The target is a bacterial metal-dependent hydrolase.

Target sequence: MSRSSLYPEQQLQRRALAWALRLKVNPEKVVIERLPGKWGSCAPNGVVKFATDLAAMNDGFQDYVIVHELLHLRYRDHGKFFKAMMTAHVPDWREVEQELSNATTTRTLENRAVRREGSGPSKDES

Starting minibinder: LSKYFKKFMESIMRLLKELLKDDDNKELALEVAKDVAEARFERQKEKNKNNPEENITEEELEELIKKLEELVKNQ

Folding the sequences together gives this model.
């Protein structure tokens, strides 16, 4: 019973590690920290980061960001393999991306950078 | 084969053939198709909780995985 309550950031980290096991990927480490302009990143050395305030978002959005970044451990661009895995694990991922794109074009978002709305590699995250 | 398994299998086989289209990496295409099949298998349990007879079985999933492996081997 008493191992119970994790702070939101600890819950987010555990959720990300559970996803890594499900996706069969091995991040070098998973870090929750402030990420100005981003929800997450995946460095070439295998360090995967998630924004502290992602921990306050709903589960569906958390899963979208987590899976998106973790898949870059194996799929460098948003090609057919990446898209097939995203669809399998986060079936509504295109709707989530559309909402992010619309929010960027219709109002000022926080200091978070919107990820590329098209296909193609993210230079800073792969 | 049940009609539910046939439809599930055809969907995954179609995906595998699309992933193999450019002959980039057969091993990766097979791995992704297997992972998609497993993910869809798990998702069907919640989707069909009121109609569990529509779920494919673990044995059927294993059979599908073998068929995917044979398809790639014969490419």

Every binding outcome here is computed from the interface of a predicted structure, and nothing is measured.

## Mutant 1

Does arginine in place of the binder's Met9 weaken predicted binding?

Result: No, it is about unchanged. Neither side chain makes steady contact with the target from this spot in helix 1. The salt bridge from binder Asp22 to target Lys80 disappears at no evident cost. The starting design remains the current lead.

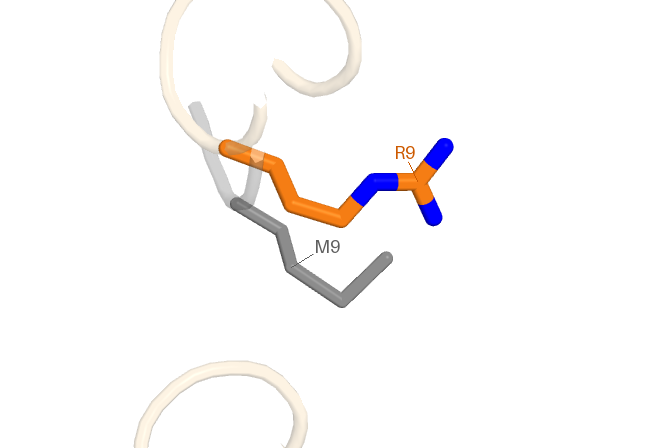
Arginine in place of Met9, with the old side chain gray and the new one orange; target residues, blue in close-ups, are too distant to appear. Each close-up shows one of several predicted models, with close polar atoms joined by dashes; some don't hold up in repeat predictions, and the text doesn't count them.

## Mutant 2

What is your verdict on glutamate in place of Leu28 with isoleucine in place of Asp35: a help, a hindrance, or neither?

Result: A help to predicted binding. In helix 2, Glu28 keeps leucine's packing against target Tyr75 and Phe81, while its carboxylate adds a salt bridge to Arg74 and a hydrogen bond to Tyr75. Ile35 still touches target Met85, a plausible match for a nonpolar side chain. Binder positions 35 and 38 lose their salt bridges to target Lys24, and binder Val32 loses contact with Tyr75. Either substitution could drive the gain, and both enter the current lead.

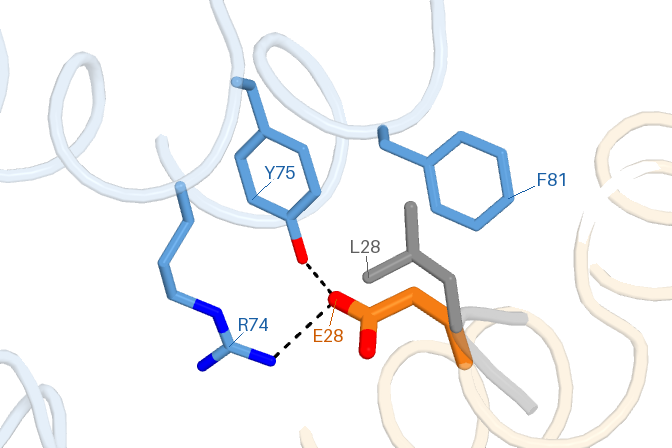
Glutamate in place of Leu28, with target Arg74, Tyr75 and Phe81.

## Mutant 3

Consider isoleucine in place of Lys21 and glutamine in place of Arg43. Do they raise, lower or preserve binding?

Result: They are predicted to lower it. Binder position 21 only grazes target Lys80 either way. In helix 2, Gln43 keeps arginine's hydrogen bond to the backbone of target Ala88 but no longer rests against Pro91. Its shorter reach may be the cost, though neither change is tested alone. Both are dropped.

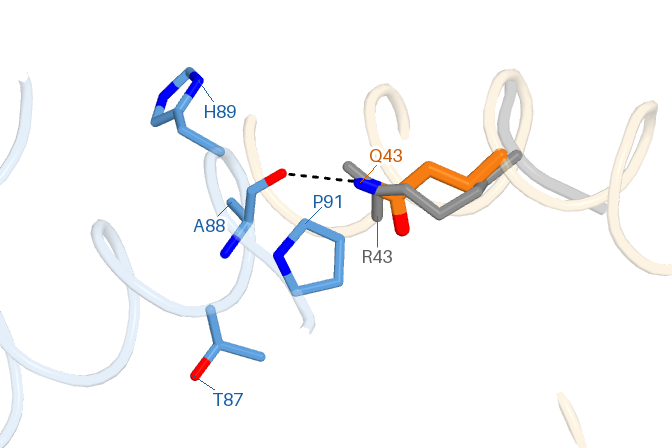
Glutamine in place of Arg43, with target Thr87, Ala88, His89 and Pro91.

## Mutant 4

Gain, loss or no change from glutamate in place of Asp22 and aspartate in place of Asn50?

Result: A predicted loss. In helix 1, position 22 trades its salt bridge with target Lys80 for packing against Lys80 and Phe81. Binder Glu18 forms a salt bridge to that lysine but loses a backbone hydrogen bond to it. Loop position 50 has no steady target contact either way. These exchanges reveal no clear cause, and the current lead stays.

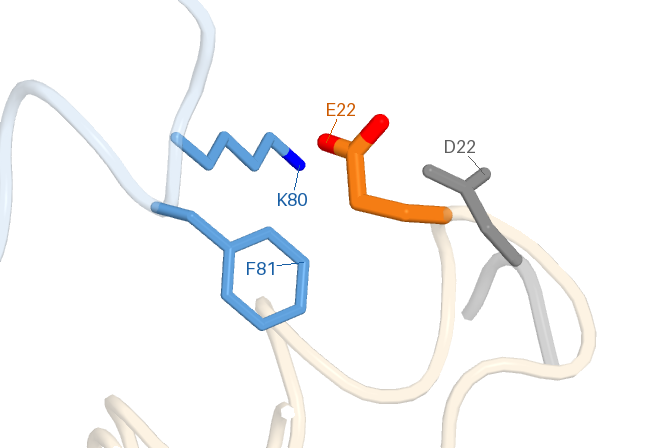
Glutamate in place of Asp22, with target Lys80 and Phe81.

## Mutant 5

Does arginine in place of Lys6 make this a weaker binder?

Result: No, predicted binding is much the same. The substitution keeps a positive charge at a helix 1 position where neither residue engages the target. It is not carried forward.

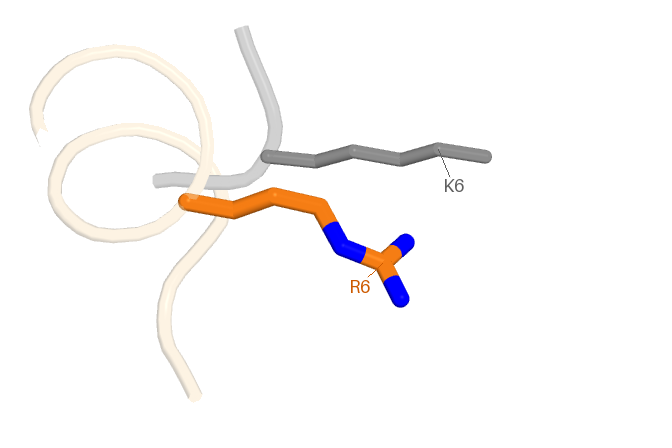
Arginine in place of Lys6, with no target residue close enough to draw.

## Mutant 6

Would you call methionine in place of Leu19 with leucine in place of Ala29 a help, a hindrance, or neither?

Result: A large hindrance to predicted binding. In the current lead, Leu19 of helix 1 lies against target Lys80 and Phe81, and Ala29 of helix 2 meets that same aromatic ring. The mutant cannot be placed reliably on the target, so its contacts are unknown. Crowding around Phe81 is one possible explanation. Neither substitution is kept.

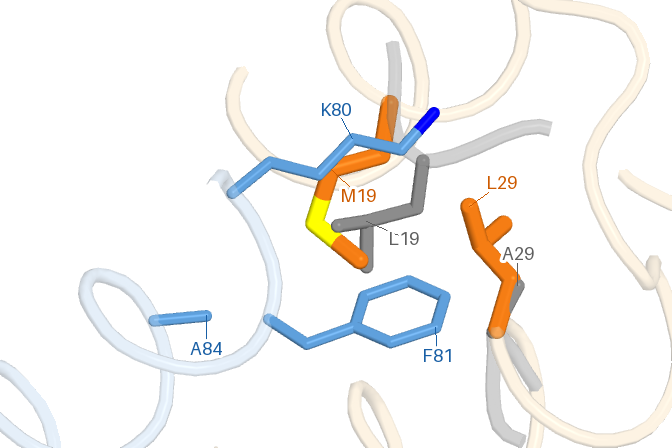
Methionine in place of Leu19 and leucine in place of Ala29, with target Lys80, Phe81 and Ala84.

## Mutant 7

Consider glutamate in place of Asp22 and serine in place of Asp23. Do they raise, lower or preserve binding?

Result: They raise predicted binding. Glu22 gives up aspartate's salt bridge to target Lys80, instead hydrogen bonding to its backbone and packing against Gly79, Lys80 and Phe81. Binder Glu18 loses its backbone hydrogen bond to Lys80. In the binder's loop, Ser23 touches target Phe81, whereas Asp23 has no steady contact, and a small neutral residue may suit the ring better than a charged one. Since Glu22 also appears in the less favorable mutant 4, its accompanying substitution seems to matter. This pair joins the current lead.

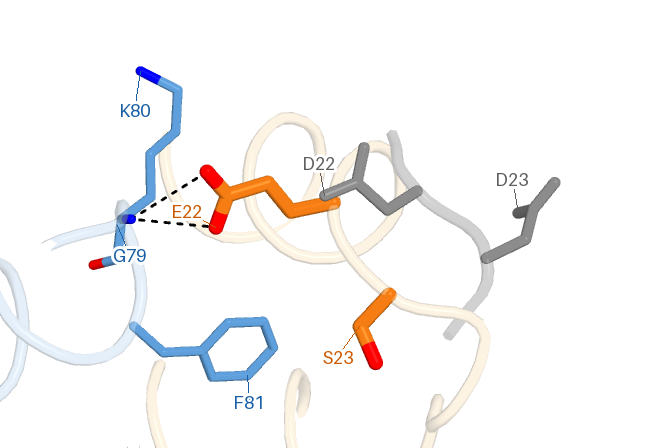
Glutamate in place of Asp22 and serine in place of Asp23, with target Gly79, Lys80 and Phe81.

## Mutant 8

Gain, loss or no change from tryptophan in place of Leu19 and histidine in place of Ala39?

Result: A large predicted loss. Before the change, Leu19 meets target Lys80 and Phe81, while Ala39 of helix 2 meets target Ala88. Both replacements are bulkier and may not fit, but no dependable bound arrangement emerges to confirm this. The current lead stands.

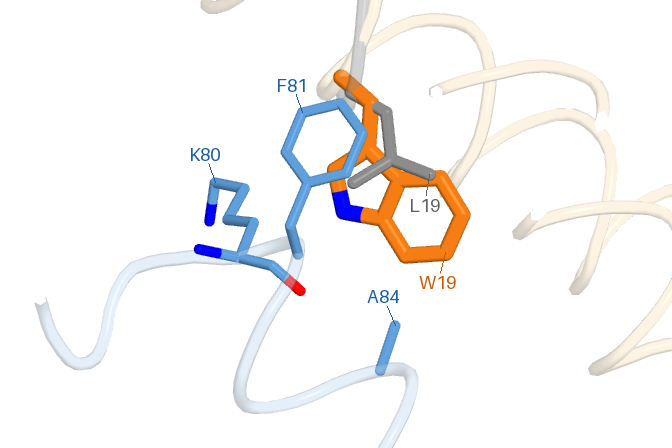
Tryptophan in place of Leu19, laid onto the earlier design's pose, with target Lys80, Phe81 and Ala84.

## Mutant 9

Does asparagine in place of Val36 make this a weaker binder?

Result: No, it is predicted to be a stronger one. Valine at this helix 2 position rests against target Ala84. Asparagine hydrogen bonds to the backbone of Ala84 and packs against target Ala88. Its amide offers a bond that valine's side chain cannot make, which probably explains the gain: even an alanine patch has polar backbone atoms to engage. Asn36 enters the current lead.

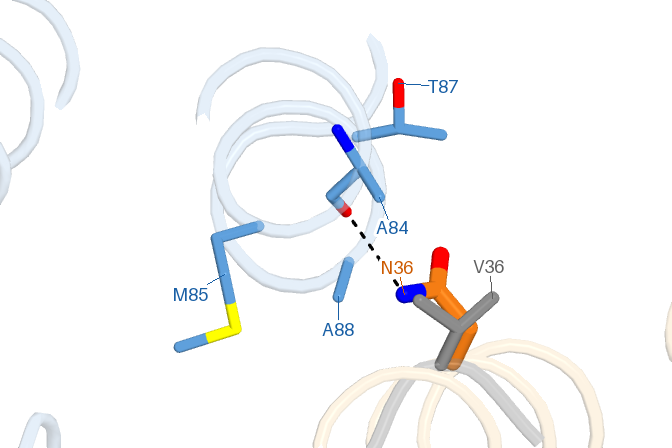
Asparagine in place of Val36, with target Ala84, Met85, Thr87 and Ala88.

## Mutant 10

What is your verdict on tyrosine in place of Leu71: a help, a hindrance, or neither?

Result: Neither, really, in the prediction. This helix 3 position has no lasting target contact with either residue. Binder Asn36 picks up packing against target Ala84 without evident benefit, and the current lead keeps Leu71.

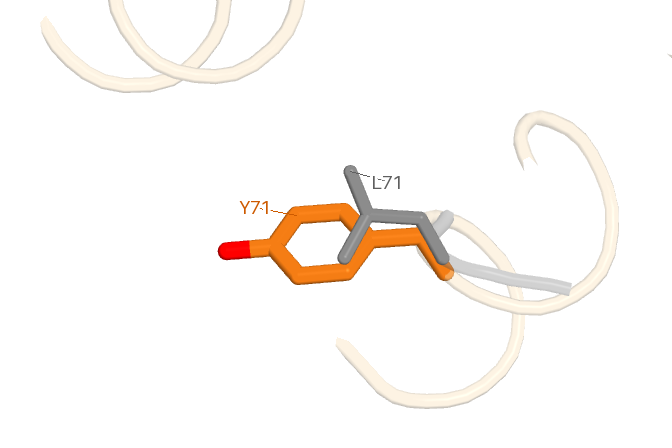
Tyrosine in place of Leu71, with no target residue near enough to show.

## Mutant 11

Consider valine in place of Asn36 and aspartate in place of Asn50. Do they raise, lower or preserve binding?

Result: They lower predicted binding. Val36 touches target Ala84 but gives up the backbone hydrogen bond and the contact with Ala88. Binder position 50 stays out of the interface. Undoing the gain of mutant 9 is the likely cause, and both substitutions are set aside.

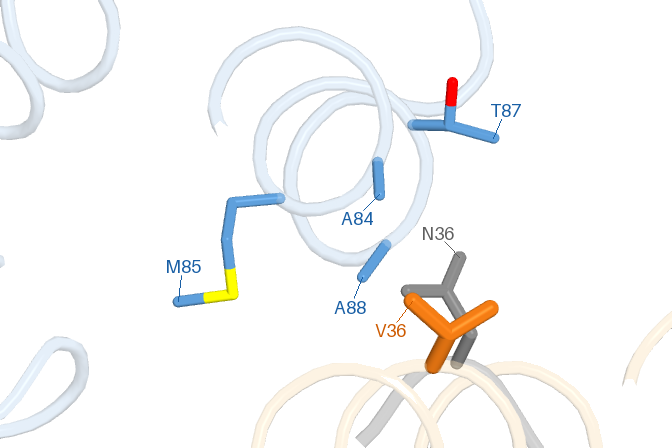
Valine in place of Asn36, with target Ala84, Met85, Thr87 and Ala88.

## Mutant 12

Gain, loss or no change from isoleucine in place of Leu19 and leucine in place of Asn36?

Result: A large loss in modelled binding. Ile19 still meets target Lys80 and Phe81, though it branches closer to the backbone than leucine. Leu36 lies against target Thr87 and Ala88 and lacks the hydrogen bond to Ala84. Both the altered shape and the missing bond may contribute. The current lead is retained.

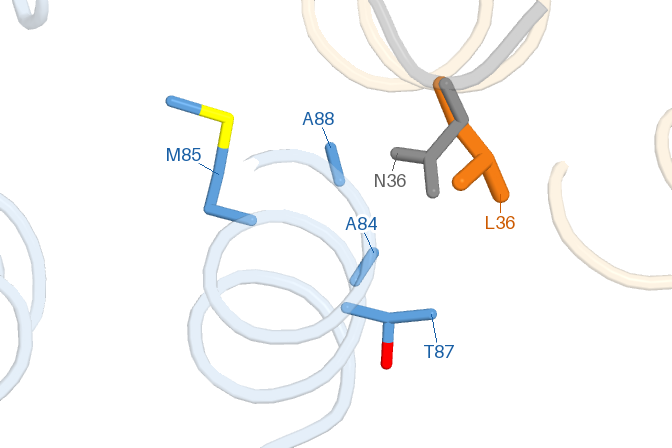
Leucine in place of Asn36, with target Ala84, Met85, Thr87 and Ala88.

## Mutant 13

Do aspartate in place of Asn25 and valine in place of Asn36 make this a weaker binder?

Result: Yes, predicted binding is weaker. Loop position 25 makes no steady target contact before or after. Val36 again touches target Ala84 without asparagine's hydrogen bond or its contact with Ala88, which strengthens the case for Asn36. Neither change is adopted.

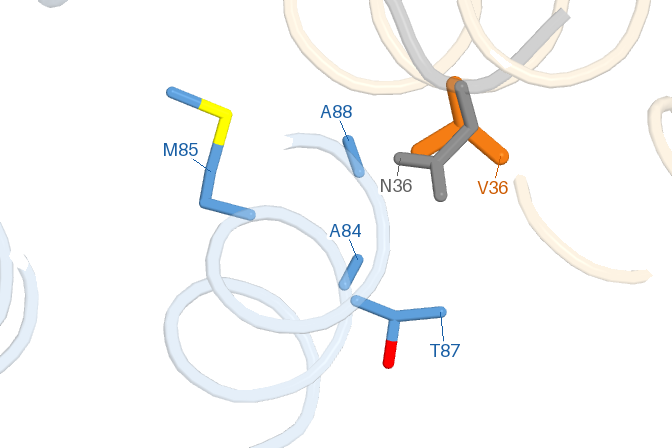
Valine in place of Asn36, beside target Ala84, Met85, Thr87 and Ala88.

## Mutant 14

How would you judge phenylalanine in place of Val32 with tryptophan in place of Asn36: a help, a hindrance, or neither?

Result: A major hindrance to computed binding. In the current lead, Val32 sits against target Phe81 and Met85, and Asn36, a turn along helix 2, engages target Ala84 and Ala88. Two large rings could hold the helices apart, although the mutant's placement is too uncertain to tell. Both are discarded.

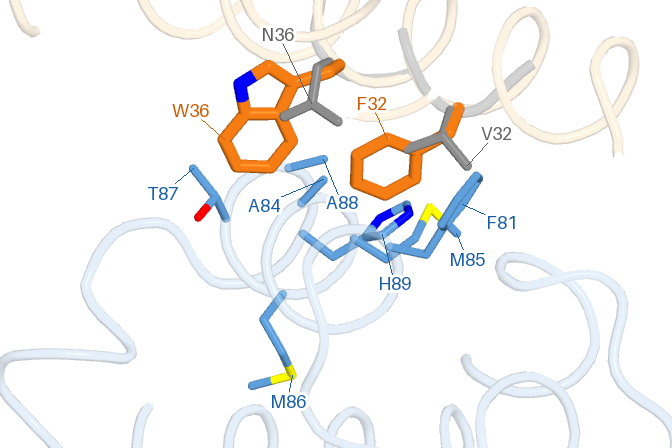
Phenylalanine in place of Val32 and tryptophan in place of Asn36, laid onto the earlier design's pose, with target residues including Phe81, Ala84, Met85 and Ala88.

## Mutant 15

Consider tyrosine in place of Leu19 and histidine in place of Ile35. Do they raise, lower or preserve binding?

Result: They sharply lower predicted binding. Leu19 covers target Lys80 and Phe81 in the current lead, and Ile35 covers target Met85. Rigid, more polar rings may suit these surfaces poorly, but there is no trustworthy model of the new contacts. The current lead stays.

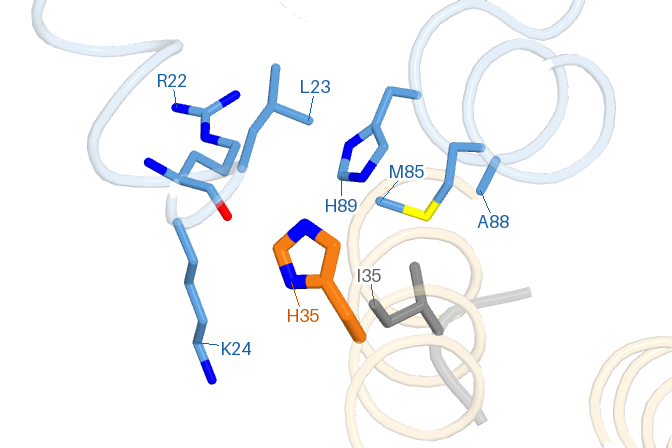
Histidine in place of Ile35, with target residues including Lys24, Met85, Ala88 and His89.

## Mutant 16

Gain, loss or no change from tyrosine in place of Phe5 and glutamate in place of Lys21?

Result: Essentially no predicted change. In helix 1, position 5 remains out of steady contact, while Glu21 newly brushes target Lys80. Binder Glu18, Glu22 and Asn36 gain packing against target Lys80, Gly79 and Ala84 respectively, so extra contacts need not mean a better design. The pair is not kept.

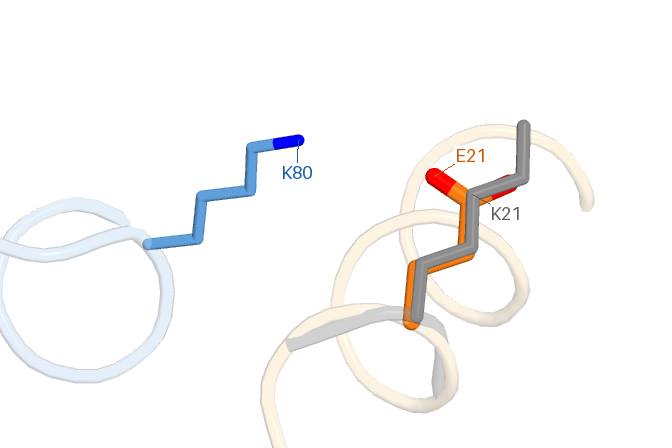
Glutamate in place of Lys21, with target Lys80.

## Mutant 17

Does alanine in place of Val32 make this a weaker binder?

Result: Yes, far weaker by prediction. Valine spans target Phe81 and Met85, whereas alanine reaches only Phe81. As the only substitution, it accounts for the drop, probably by leaving a gap in the hydrophobic packing. The current lead keeps Val32.

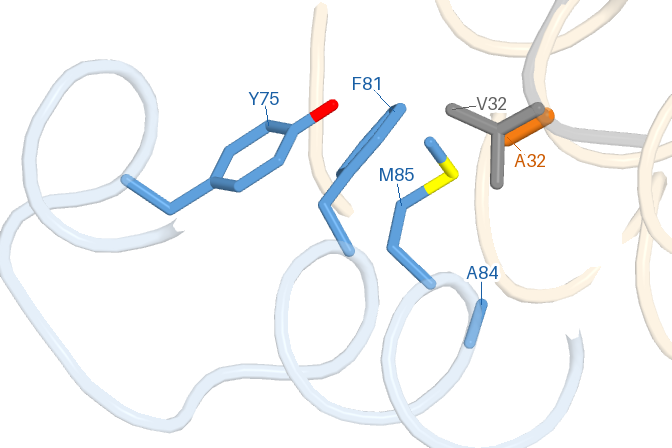
Alanine in place of Val32, with target Tyr75, Phe81, Ala84 and Met85.

## Mutant 18

What is your verdict on valine in place of Leu19: a help, a hindrance, or neither?

Result: A large predicted hindrance. Val19 still touches target Lys80 and Phe81, and binder Glu22 even gains contact with target Gly79 and a hydrogen bond to the backbone of Phe81. The contacts do not explain the drop, though leucine's particular shape may fit more snugly. Leu19 stays.

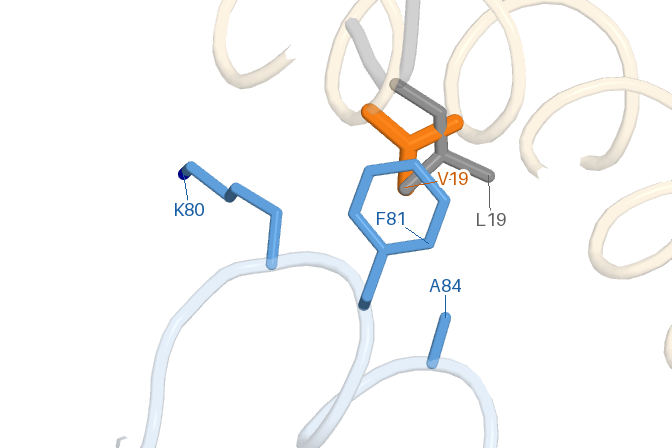
Valine in place of Leu19, with target Lys80, Phe81 and Ala84.

## What the target wants

The best design overall is mutant 9, predicted to bind far better than the start and with a confidently modelled interface. It carries the new residues Glu22, Ser23, Glu28, Ile35 and Asn36.

Final sequence: LSKYFKKFMESIMRLLKELLKESDNKEEALEVAKINAEARFERQKEKNKNNPEENITEEELEELIKKLEELVKNQ

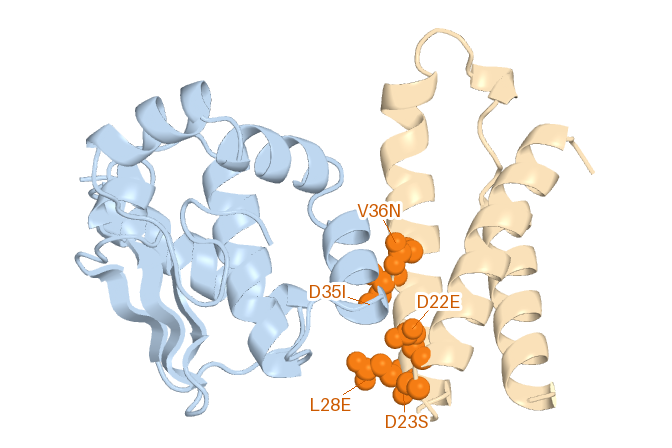
The final complex, with the target pale blue, the binder pale orange and side chains that differ from the start as orange spheres.

The predictions favor a closely fitted nonpolar face against the target helix bearing Phe81, Ala84, Met85 and Ala88. The binder supplies it through Leu15, Leu19, Ala29, Val32, Ile35 and Ala39. The evidence is clearest for leucine at 19 and valine at 32, since shortening either is very costly by itself and every mutant that replaces one fares far worse.

They also favor well-placed polar groups, most clearly asparagine at binder position 36, which bonds to the backbone of target Ala84. At one end of the interface, binder Glu28 and Glu31 pair with target Arg74, binder Glu18 pairs with target Lys80, and binder Glu22 and Ser23 lie against target Phe81. At the other, the binder's long Arg43 reaches target Pro91 and the backbone of Thr87 and Ala88. Glu28 with Ile35, and Glu22 with Ser23, are supported only as pairs.

The predictions give little reason to alter binder positions outside the interface, such as 5, 6, 9 and 71. They argue against replacing Leu19, shrinking Val32 or making position 36 nonpolar and, on the evidence of paired substitutions, against adding bulk at 29, 32 or 39.